# Tuning a nanobody against a DNA repair methyltransferase

The starting design is a nanobody modelled with all three binding loops, CDR1 to CDR3, against its target, the methylated-DNA--protein-cysteine methyltransferase of Ignavibacteriota. Every structure and binding effect described here is computed by a predictive model, and none is measured.

Target sequence: MPSKHVTYLKSPIGQIKNTGDETSVNSILFIFNDTEMEEEIINPVLAQCKKELSEYFSGKRKDFEVPISQAGTEFQQRVWNELSKIPYGKTVSYNFIAESLGDKKSVRAVGTSNGKNQLSIIVPCHRVIGSDGSLTGYAGGLWRKKWLLNHEKEFSDGEMQIEMF

Starting nanobody: EVQLVESGGGLVQAGGFLRLSCELRGSISSDSVVAWFRQAPGKEREFVAGMIFETDYAEFVKGRFTISRDNAKSTVYLQMSSLKPEDTAIYFCARSQVWFLSDLEEFYDYWGRGTQVTVSS

Predicted complex (target, then binder):
């Protein structure tokens, strides 16, 4: 599904390209330093996206209100819906997500679907980790995943985190 | 300037093998997300394989094609084996503009000129 609108956001962990249609944000993805930026075409949805992400990076926002939509298989959509339930500052395991879907055998497919998420941060794929606490992978690189987790921990007021291994 | 240069194509008999190379030249990140696409005569360009830190393959090449990279040479390889006449196509390498591996062409900002692979029966 082609997106007609594009905006960029400078963040502590790199430039982010945001795309959207008339009603929803469709992607939030980090770019490379050598990526040529497109001419920005900003609508109210992307303006809201940019504002909410800015608030997230400053520590002022924990939950997002901007409408989102991304293409994927029915299974991928189910995984992404479960990701959206993971609270700010918390993590769960891939096994936990597979169990939440009612299919304990789907752990590898959950991991693959987690990596296919195009809506970084807002659909919090960074909050899924290995049962042993390992970060395992992140499309934007493990250092970004570590940064996001530490950022959320810092603004969670120091309460002990219950880890779902 | 950024340039992707494919090589290694050619004519091969069915059941044979080829190794395609995609050299990343110019001011381009050495850890770029790179994918291979192919276009057979009269068909639309289709995703073949790609690499981020996990590899991804189109179903029609699984088990027969392997993607790999050599960062010291800034080169991504597509090792093709058990080649079939239906693998005949121009093969392109492309760099994703984002830290995301997609099978959609619109995610790619730099493309090579392509290298012809012809598989005779």
């Amino acid at each position: 599904m082609p997106s007609k609108h594009v905006t960029y956001l400078k963040s502590p962990i790199g430039q982010i390209k945001n795309t959207g249609d008339e009603t929803s944000v469709n992607s939030i993805l980090f770019i490379f330093n050598d990526t040529e930026m497109e001419e920005e075409i900003i609508n109210p949805v992307l303006a809201q996206c940019k504002k909410e992400l800015s608030e997230y990076f400053s520590g002022k926002r924990k939950d997002f209100e901007v409408p989102i939509s991304q293409a994927g298989t029915e299974f991928q959509q189910r995984v992404w819906n479960e990701l959206s339930k993971i609270p700010y500052g918390k993590t769960v395991s891939y096994n936990f997500i597979a169990e939440s879907l009612g299919d304990k055998k789907s752990v590898r497919a959950v991991g693959t679907s987690n990596g296919k998420n195009q809506l970084s941060i807002i659909v919090p794929c960074h909050r899924v980790i290995g049962s042993d606490g390992s970060l395992t992978g992140y499309a934007g690189g493990l250092w970004r995943k570590k940064w996001l987790l530490n950022h959320e921990k810092e603004f969670s007021d120091g309460e002990m985190q219950i880890e779902m291994f | 300037e950024v340039q992707l240069v494919e090589s290694g194509g050619g004519l091969v008999q069915a059941g044979g093998f080829l190794r395609l190379s995609c050299e990343l030249r110019g001011s381009i990140s050495s850890d770029s997300v790179v994918a291979w696409f192919r276009q057979a005569p009269g068909k639309e360009r289709e995703f073949v394989a790609g690499m981020i830190f996990e590899t991804d393959y189109a179903e029609f090449v699984k088990g027969r094609f392997t993607i790999s990279r050599d960062n010291a040479k800034s080169t991504v390889y597509l090792q093709m084996s058990s080649l079939k006449p239906e693998d005949t196509a121009i093969y392109f390498c492309a760099r994703s503009q984002v830290w995301f591996l997609s099978d959609l062409e619109e995610f790619y900002d730099y493309w090579g000129r392509g290298t012809q692979v012809t598989v005779s029966s």

Residues are numbered sequentially along each chain, with no antibody numbering scheme. In CDR3, the binder's V98, W99 and F100 cover a largely hydrophobic target patch where a strand (L29, F30) runs into a loop (I31, F32). Beside them, binder R95 forms a salt bridge with target D34, and binder Q97 hydrogen-bonds to target K17 and T35. CDR1 meets target F32 and D34. CDR2 rests on the target's G137 to A139 loop, and its D56 pairs with target K116.

All substitutions are in the binder. Each mutant is built from the running best and compared with it.

## CDR3 and its neighbours

Is the mutant with I52->G, W99->Y and F107->Y a better binder than the starting design? I52, in CDR2, rests on target A139. In CDR3, W99 covers target F30, I31, F32 and G140, with a backbone-to-backbone hydrogen bond to F30, while F107 grazes target L29 and Q118.

Prediction: Yes, it is the better binder, and it becomes the running best. Y99 keeps the tryptophan's contacts and also reaches target R144. Y107 settles against target L29 and hydrogen-bonds to Q118. G52 makes no lasting contact, and binder F53 loses target Y138. The tyrosines plausibly help by offering a polar tip on a ring that still packs, but no substitution can be credited alone.

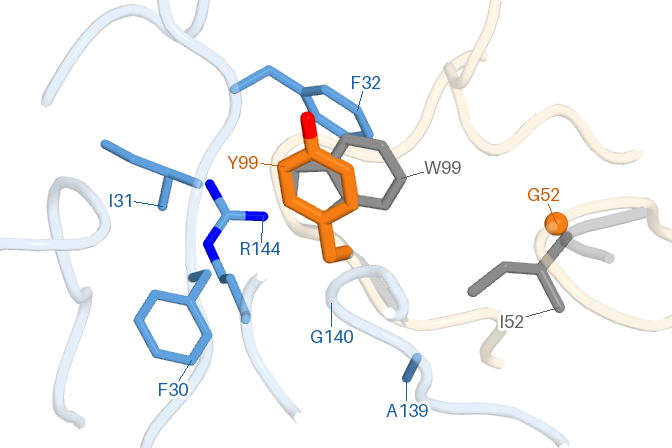
W99->Y and I52->G near target F30, I31, F32, A139 and R144, with old side chains gray, new ones orange and target residues blue. Each close-up shows one of several predicted models, with close polar atoms joined by dashes; the text follows the consensus of the predictions, so the two can differ.

Is D109->I with Y110->W an improvement or a regression? Late in CDR3, D109 brushes target T35 and E36, and Y110 brushes target D34 and E36.

Prediction: A large regression. The model cannot place this mutant reliably. Greasier side chains may suit this acidic edge poorly or disturb CDR3, though such light original contacts hardly explain the size of the loss.

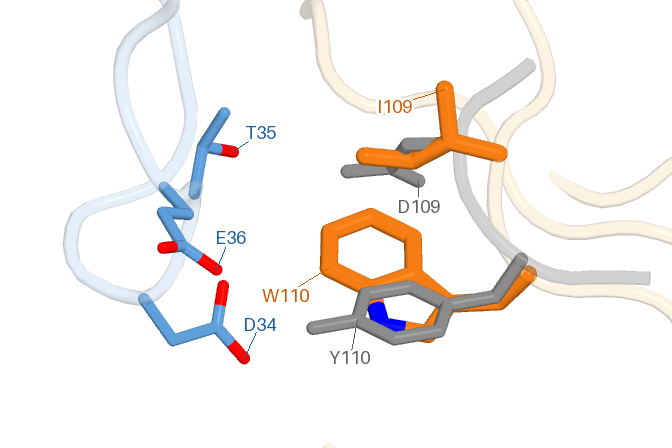
Y110->W and D109->I beside target D34, T35 and E36.

Is there a binding penalty from Y99->F with Y107->R? Y99 spans the target's F30 to F32 stretch, G140 and R144. Y107 lies on target L29 and bonds to Q118.

Prediction: Yes, a penalty. F99 touches the same residues as the tyrosine, and R107 still bonds to target Q118 but no longer packs on L29. The cost could come from the lost ring at 107, the lost hydroxyl at 99, or both.

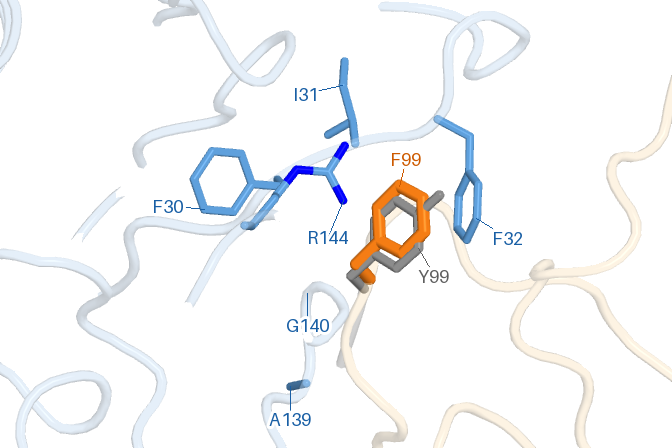
Y99->F among target F30, I31, F32 and R144.

Would F53->Q, Y99->F and D109->N compromise the hold on the target? F53, in CDR2, lies against target G137, Y99 occupies the central patch, and D109 skims target T35 and E36.

Prediction: Yes, the hold likely weakens. Q53 shifts to target A139, N109 skims only T35, and F99 keeps the same partners. Binder R95 gains packing on target F32. These contacts offer no clear cause. Both weaker mutants with F99 lack the tyrosine hydroxyl, which suggests that it matters, though each has other changes.

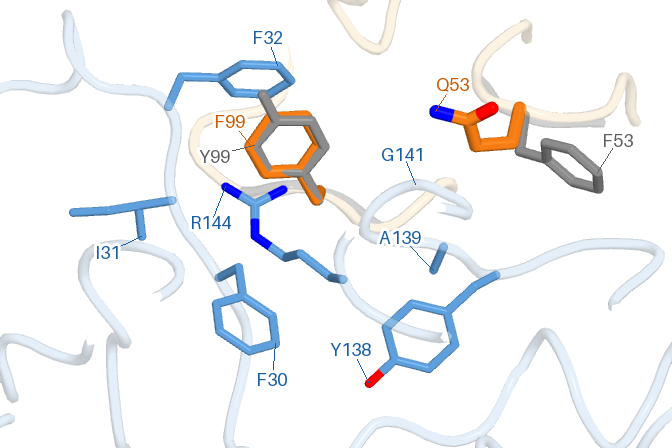
Y99->F and F53->Q with target F30, F32, Y138, A139 and R144.

## Around the hydrophobic patch

Up, down or flat: how do S32->P and R95->D affect binding? S32, in CDR1, only just reaches target F32. R95, at the base of CDR3, forms the salt bridge with target D34.

Prediction: Sharply down. No dependable pose emerges. Aspartate at 95 would replace an attraction to target D34 with a repulsion, and proline could also distort CDR1.

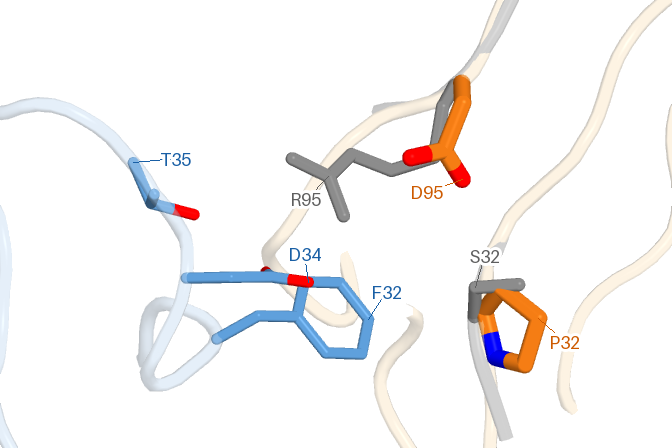
R95->D and S32->P, laid onto the earlier design's pose, near target F32, D34 and T35.

Do F53->R, F100->L and Y107->F make a better binder than the running best? F53 touches target G137. F100 nestles against target L29, K116 and Q118, and Y107 shares L29 and bonds to Q118.

Prediction: No, a much poorer one. Its position on the target is uncertain. Leucine offers less surface than F100, phenylalanine cannot make Y107's hydrogen bond, and arginine adds positive charge facing a region that includes target K116 and R144. Any of these could contribute.

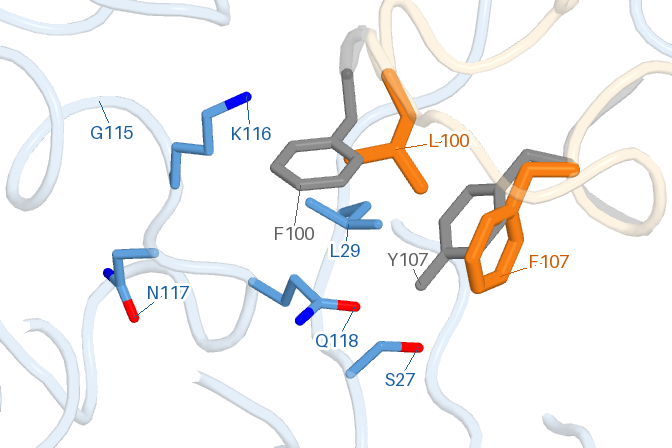
F100->L and Y107->F, laid onto the earlier design's pose, beside target L29, K116 and Q118.

Does V98->F with Y99->N mark an improvement or a regression? At the CDR3 tip, V98 packs against target L29, and Y99 covers the adjoining F30 to F32 stretch.

Prediction: A severe regression. The model finds no convincing arrangement. Small, polar asparagine probably covers the hydrophobic patch poorly, and a ring at 98 may crowd the strand.

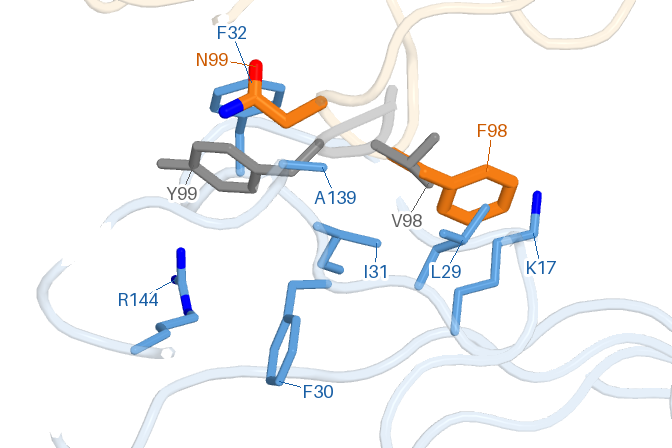
Y99->N and V98->F, laid onto the earlier design's pose, with target L29, F30, I31 and F32.

Do F53->E and L104->D carry a binding penalty? F53 sits on target G137, while L104, in CDR3, has no regular target partner.

Prediction: None; they bring a gain, and this mutant becomes the running best. E53 lightly touches target Y138, A139 and G141, and D104 stays clear of the target. No new salt bridge explains the result. Added negative charge might complement target K116 and R144 from a distance, or exposed positions may simply suit polar residues.

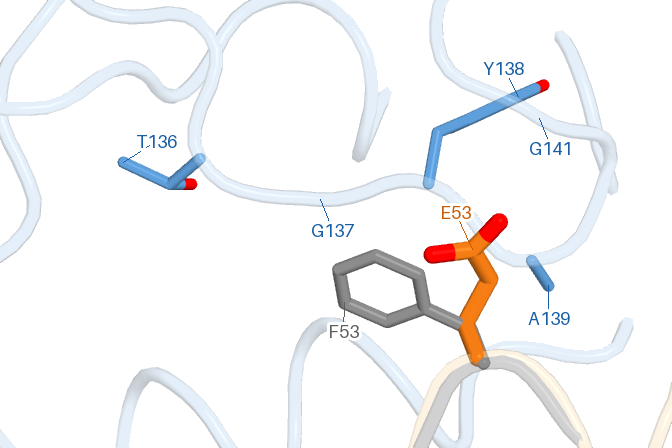
F53->E beside the target loop containing G137, Y138, A139 and G141.

## The tip of CDR3

Would V98->M with F100->Q loosen the binder's grip? Both old residues pack on target L29, and F100 also lies against target K116 and Q118.

Prediction: Yes, probably by a lot. M98 extends over target L29, F30 and I31. Q100 retains L29 and hydrogen-bonds to the backbone of target G115 and K116, while binder V33 loses target F32. The new bonds may be poor compensation for a well-packed ring, or methionine may displace its neighbours.

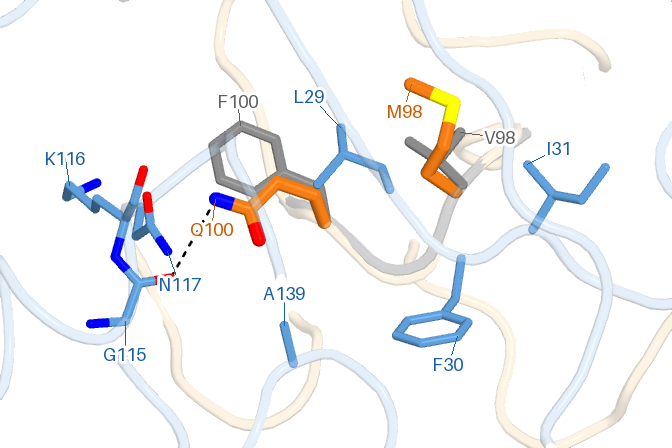
F100->Q and V98->M with target L29, F30, I31, G115 and K116.

Does binding go up, go down or stay flat with Y99->V and F100->Y? Y99 reaches from target F30 across to R144, and F100 sits among target L29, K116 and Q118.

Prediction: Far down. V99 touches the same residues, presumably with less surface. Y100 moves away from target K116 and Q118 to pack on L29, F30, A139 and G140, hydrogen-bonding to S120 and the F30 backbone. Target K116 swaps its salt bridge from binder D56 to D103. This rearrangement shows that extra hydrogen bonds need not improve a predicted interface.

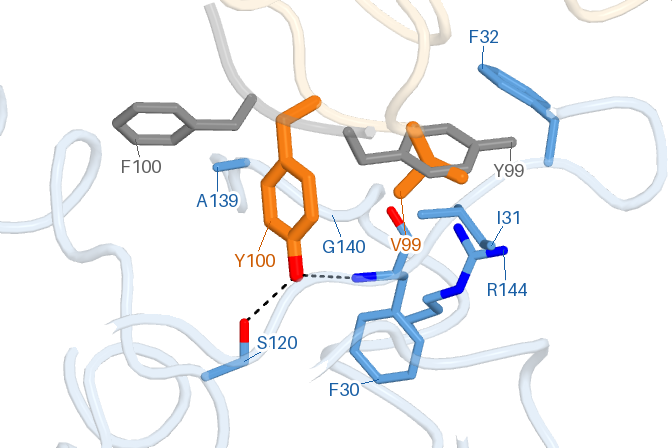
Y99->V and F100->Y with target F30, F32, S120, A139 and R144.

## CDR1, CDR2 and their CDR3 neighbours

Is the version with S30->R and E54->A a better binder than the running best? Neither S30, in CDR1, nor E54, in CDR2, touches the target consistently.

Prediction: Yes, it is better, and it takes over as the running best. Neither new residue makes a lasting contact either, so contacts do not explain the gain. Loop shape or longer-range charge effects are possibilities.

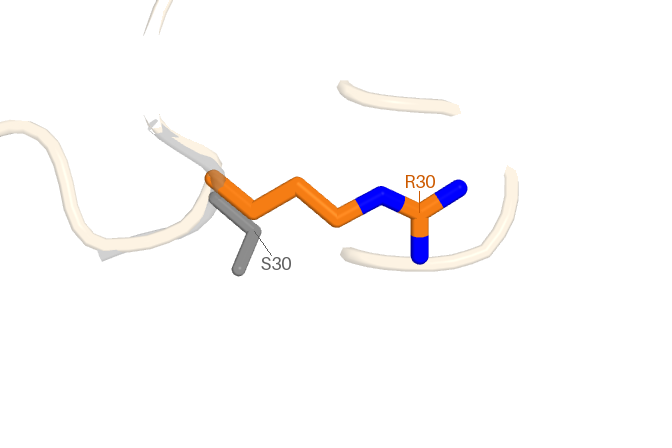
S30->R, with no target residue close enough to be drawn.

Do S29->T, S96->R and Y110->G amount to an improvement or a regression? S29, in CDR1, rests on target F32 and makes a backbone hydrogen bond with D34. In CDR3, S96 grazes target F32, and Y110 grazes target D34 and E36.

Prediction: A major regression. The pose becomes unreliable. Threonine and arginine may crowd the space around target F32, and glycine could leave the base of CDR3 less supported.

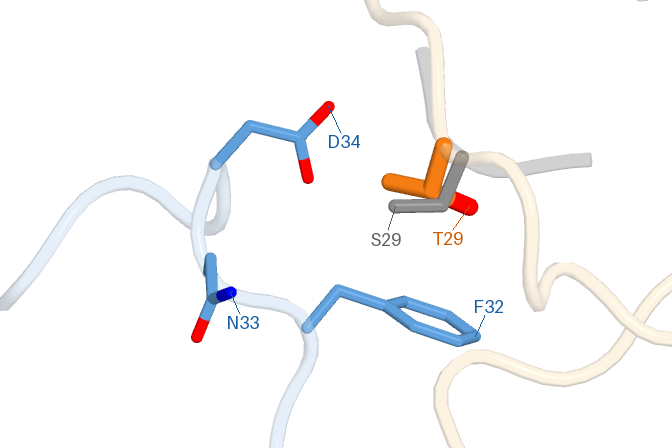
S29->T next to target F32, N33 and D34.

Does binding pay a penalty for V33->A with Y99->M? V33, in CDR1, packs on target F32, which Y99 also covers along with target F30 and I31.

Prediction: Yes, a heavy one. The mutant has no trustworthy placement. A shorter side chain at 33 and a flexible one at 99 probably both weaken the packing around target F32.

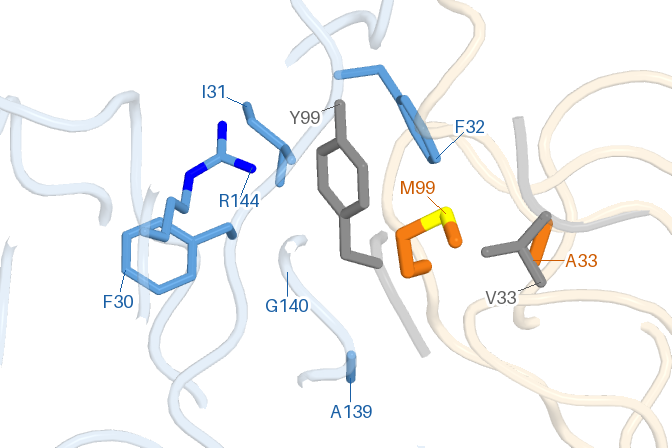
Y99->M and V33->A, laid onto the earlier design's pose, near target F30, I31 and F32.

Would I28->T, D31->N and Y99->L compromise the hold? In CDR1, I28 brushes target D34 and D31 brushes target F32. Y99 fills the central patch.

Prediction: Yes, likely to a large degree. L99 keeps the backbone bond to target F30 but loses I31 and R144. T28 drifts out of contact, and N31 still brushes target F32. Binder S29 and V33 lose their contacts, while binder S27 bonds to target D34 and binder Q97 gains packing on T35 and a backbone bond to F32. Leucine's shorter reach and the shift in CDR1 are both plausible causes.

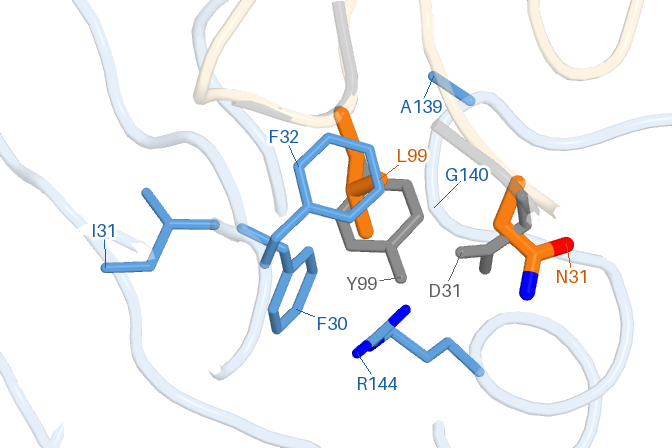
Y99->L and D31->N with target F30, I31, F32, G140 and R144.

Which way does binding move with E53->Q and Y107->F: up, down or flat? In the running best, E53 packs on target Y138, and Y107 hydrogen-bonds to target Q118.

Prediction: Steeply down. The model cannot settle on a pose. The shapes change little, which points to the lost charge at 53, the lost hydroxyl at 107, or both.

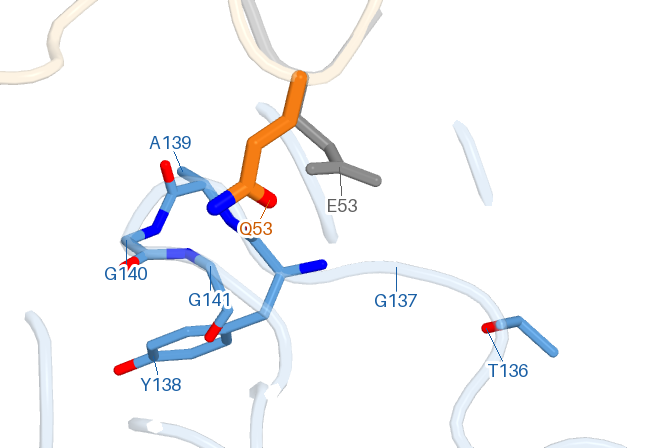
E53->Q, laid onto the earlier design's pose, beside target G137, Y138, A139 and G140.

## The whole interface

The best design overall carries S30->R, I52->G, F53->E, E54->A, W99->Y, L104->D and F107->Y. It is predicted to bind far better than the start, with a confidently modelled interface that also places binder E106 against target P2.

Final nanobody: EVQLVESGGGLVQAGGFLRLSCELRGSISRDSVVAWFRQAPGKEREFVAGMGEATDYAEFVKGRFTISRDNAKSTVYLQMSSLKPEDTAIYFCARSQVYFLSDDEEYYDYWGRGTQVTVSS

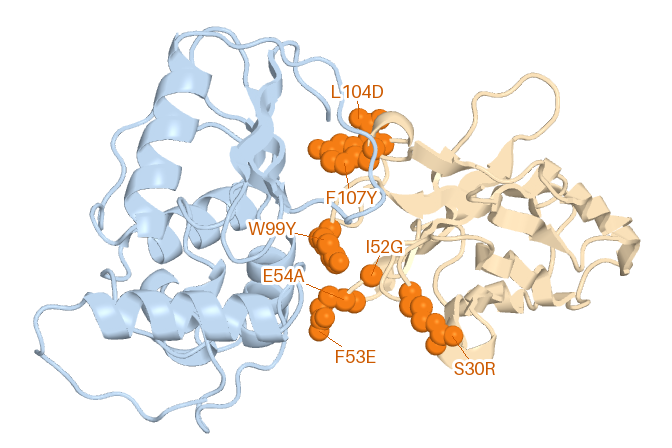
The whole final complex, with the target pale blue, the binder pale orange and side chains that differ from the start as orange spheres.

## What this target wants

The predictions favor a compact, aromatic CDR3 tip over the target's L29 to F32 stretch. That means valine at binder 98, tyrosine at 99 reaching target R144 while its backbone bonds to F30, and phenylalanine at 100 against target L29, K116 and Q118. Small side chains at binder 29 and 33 complete the packing on target F32.

Around this core, they favor matched polar partners: binder R95 with target D34, binder D56 with target K116, binder Q97 with target K17 and T35, and binder Y107 with target Q118. Glutamate suits binder 53, beside target Y138. Gains also accompany R30, A54 and D104, which make no steady contact.

The predictions argue against non-aromatic residues at 99 or 100, added bulk at 98, negative charge facing target D34, and removing either tyrosine's hydroxyl. Mutants altering Y110 also fare badly. Because substitutions always come in groups, these preferences are inferences about individual positions.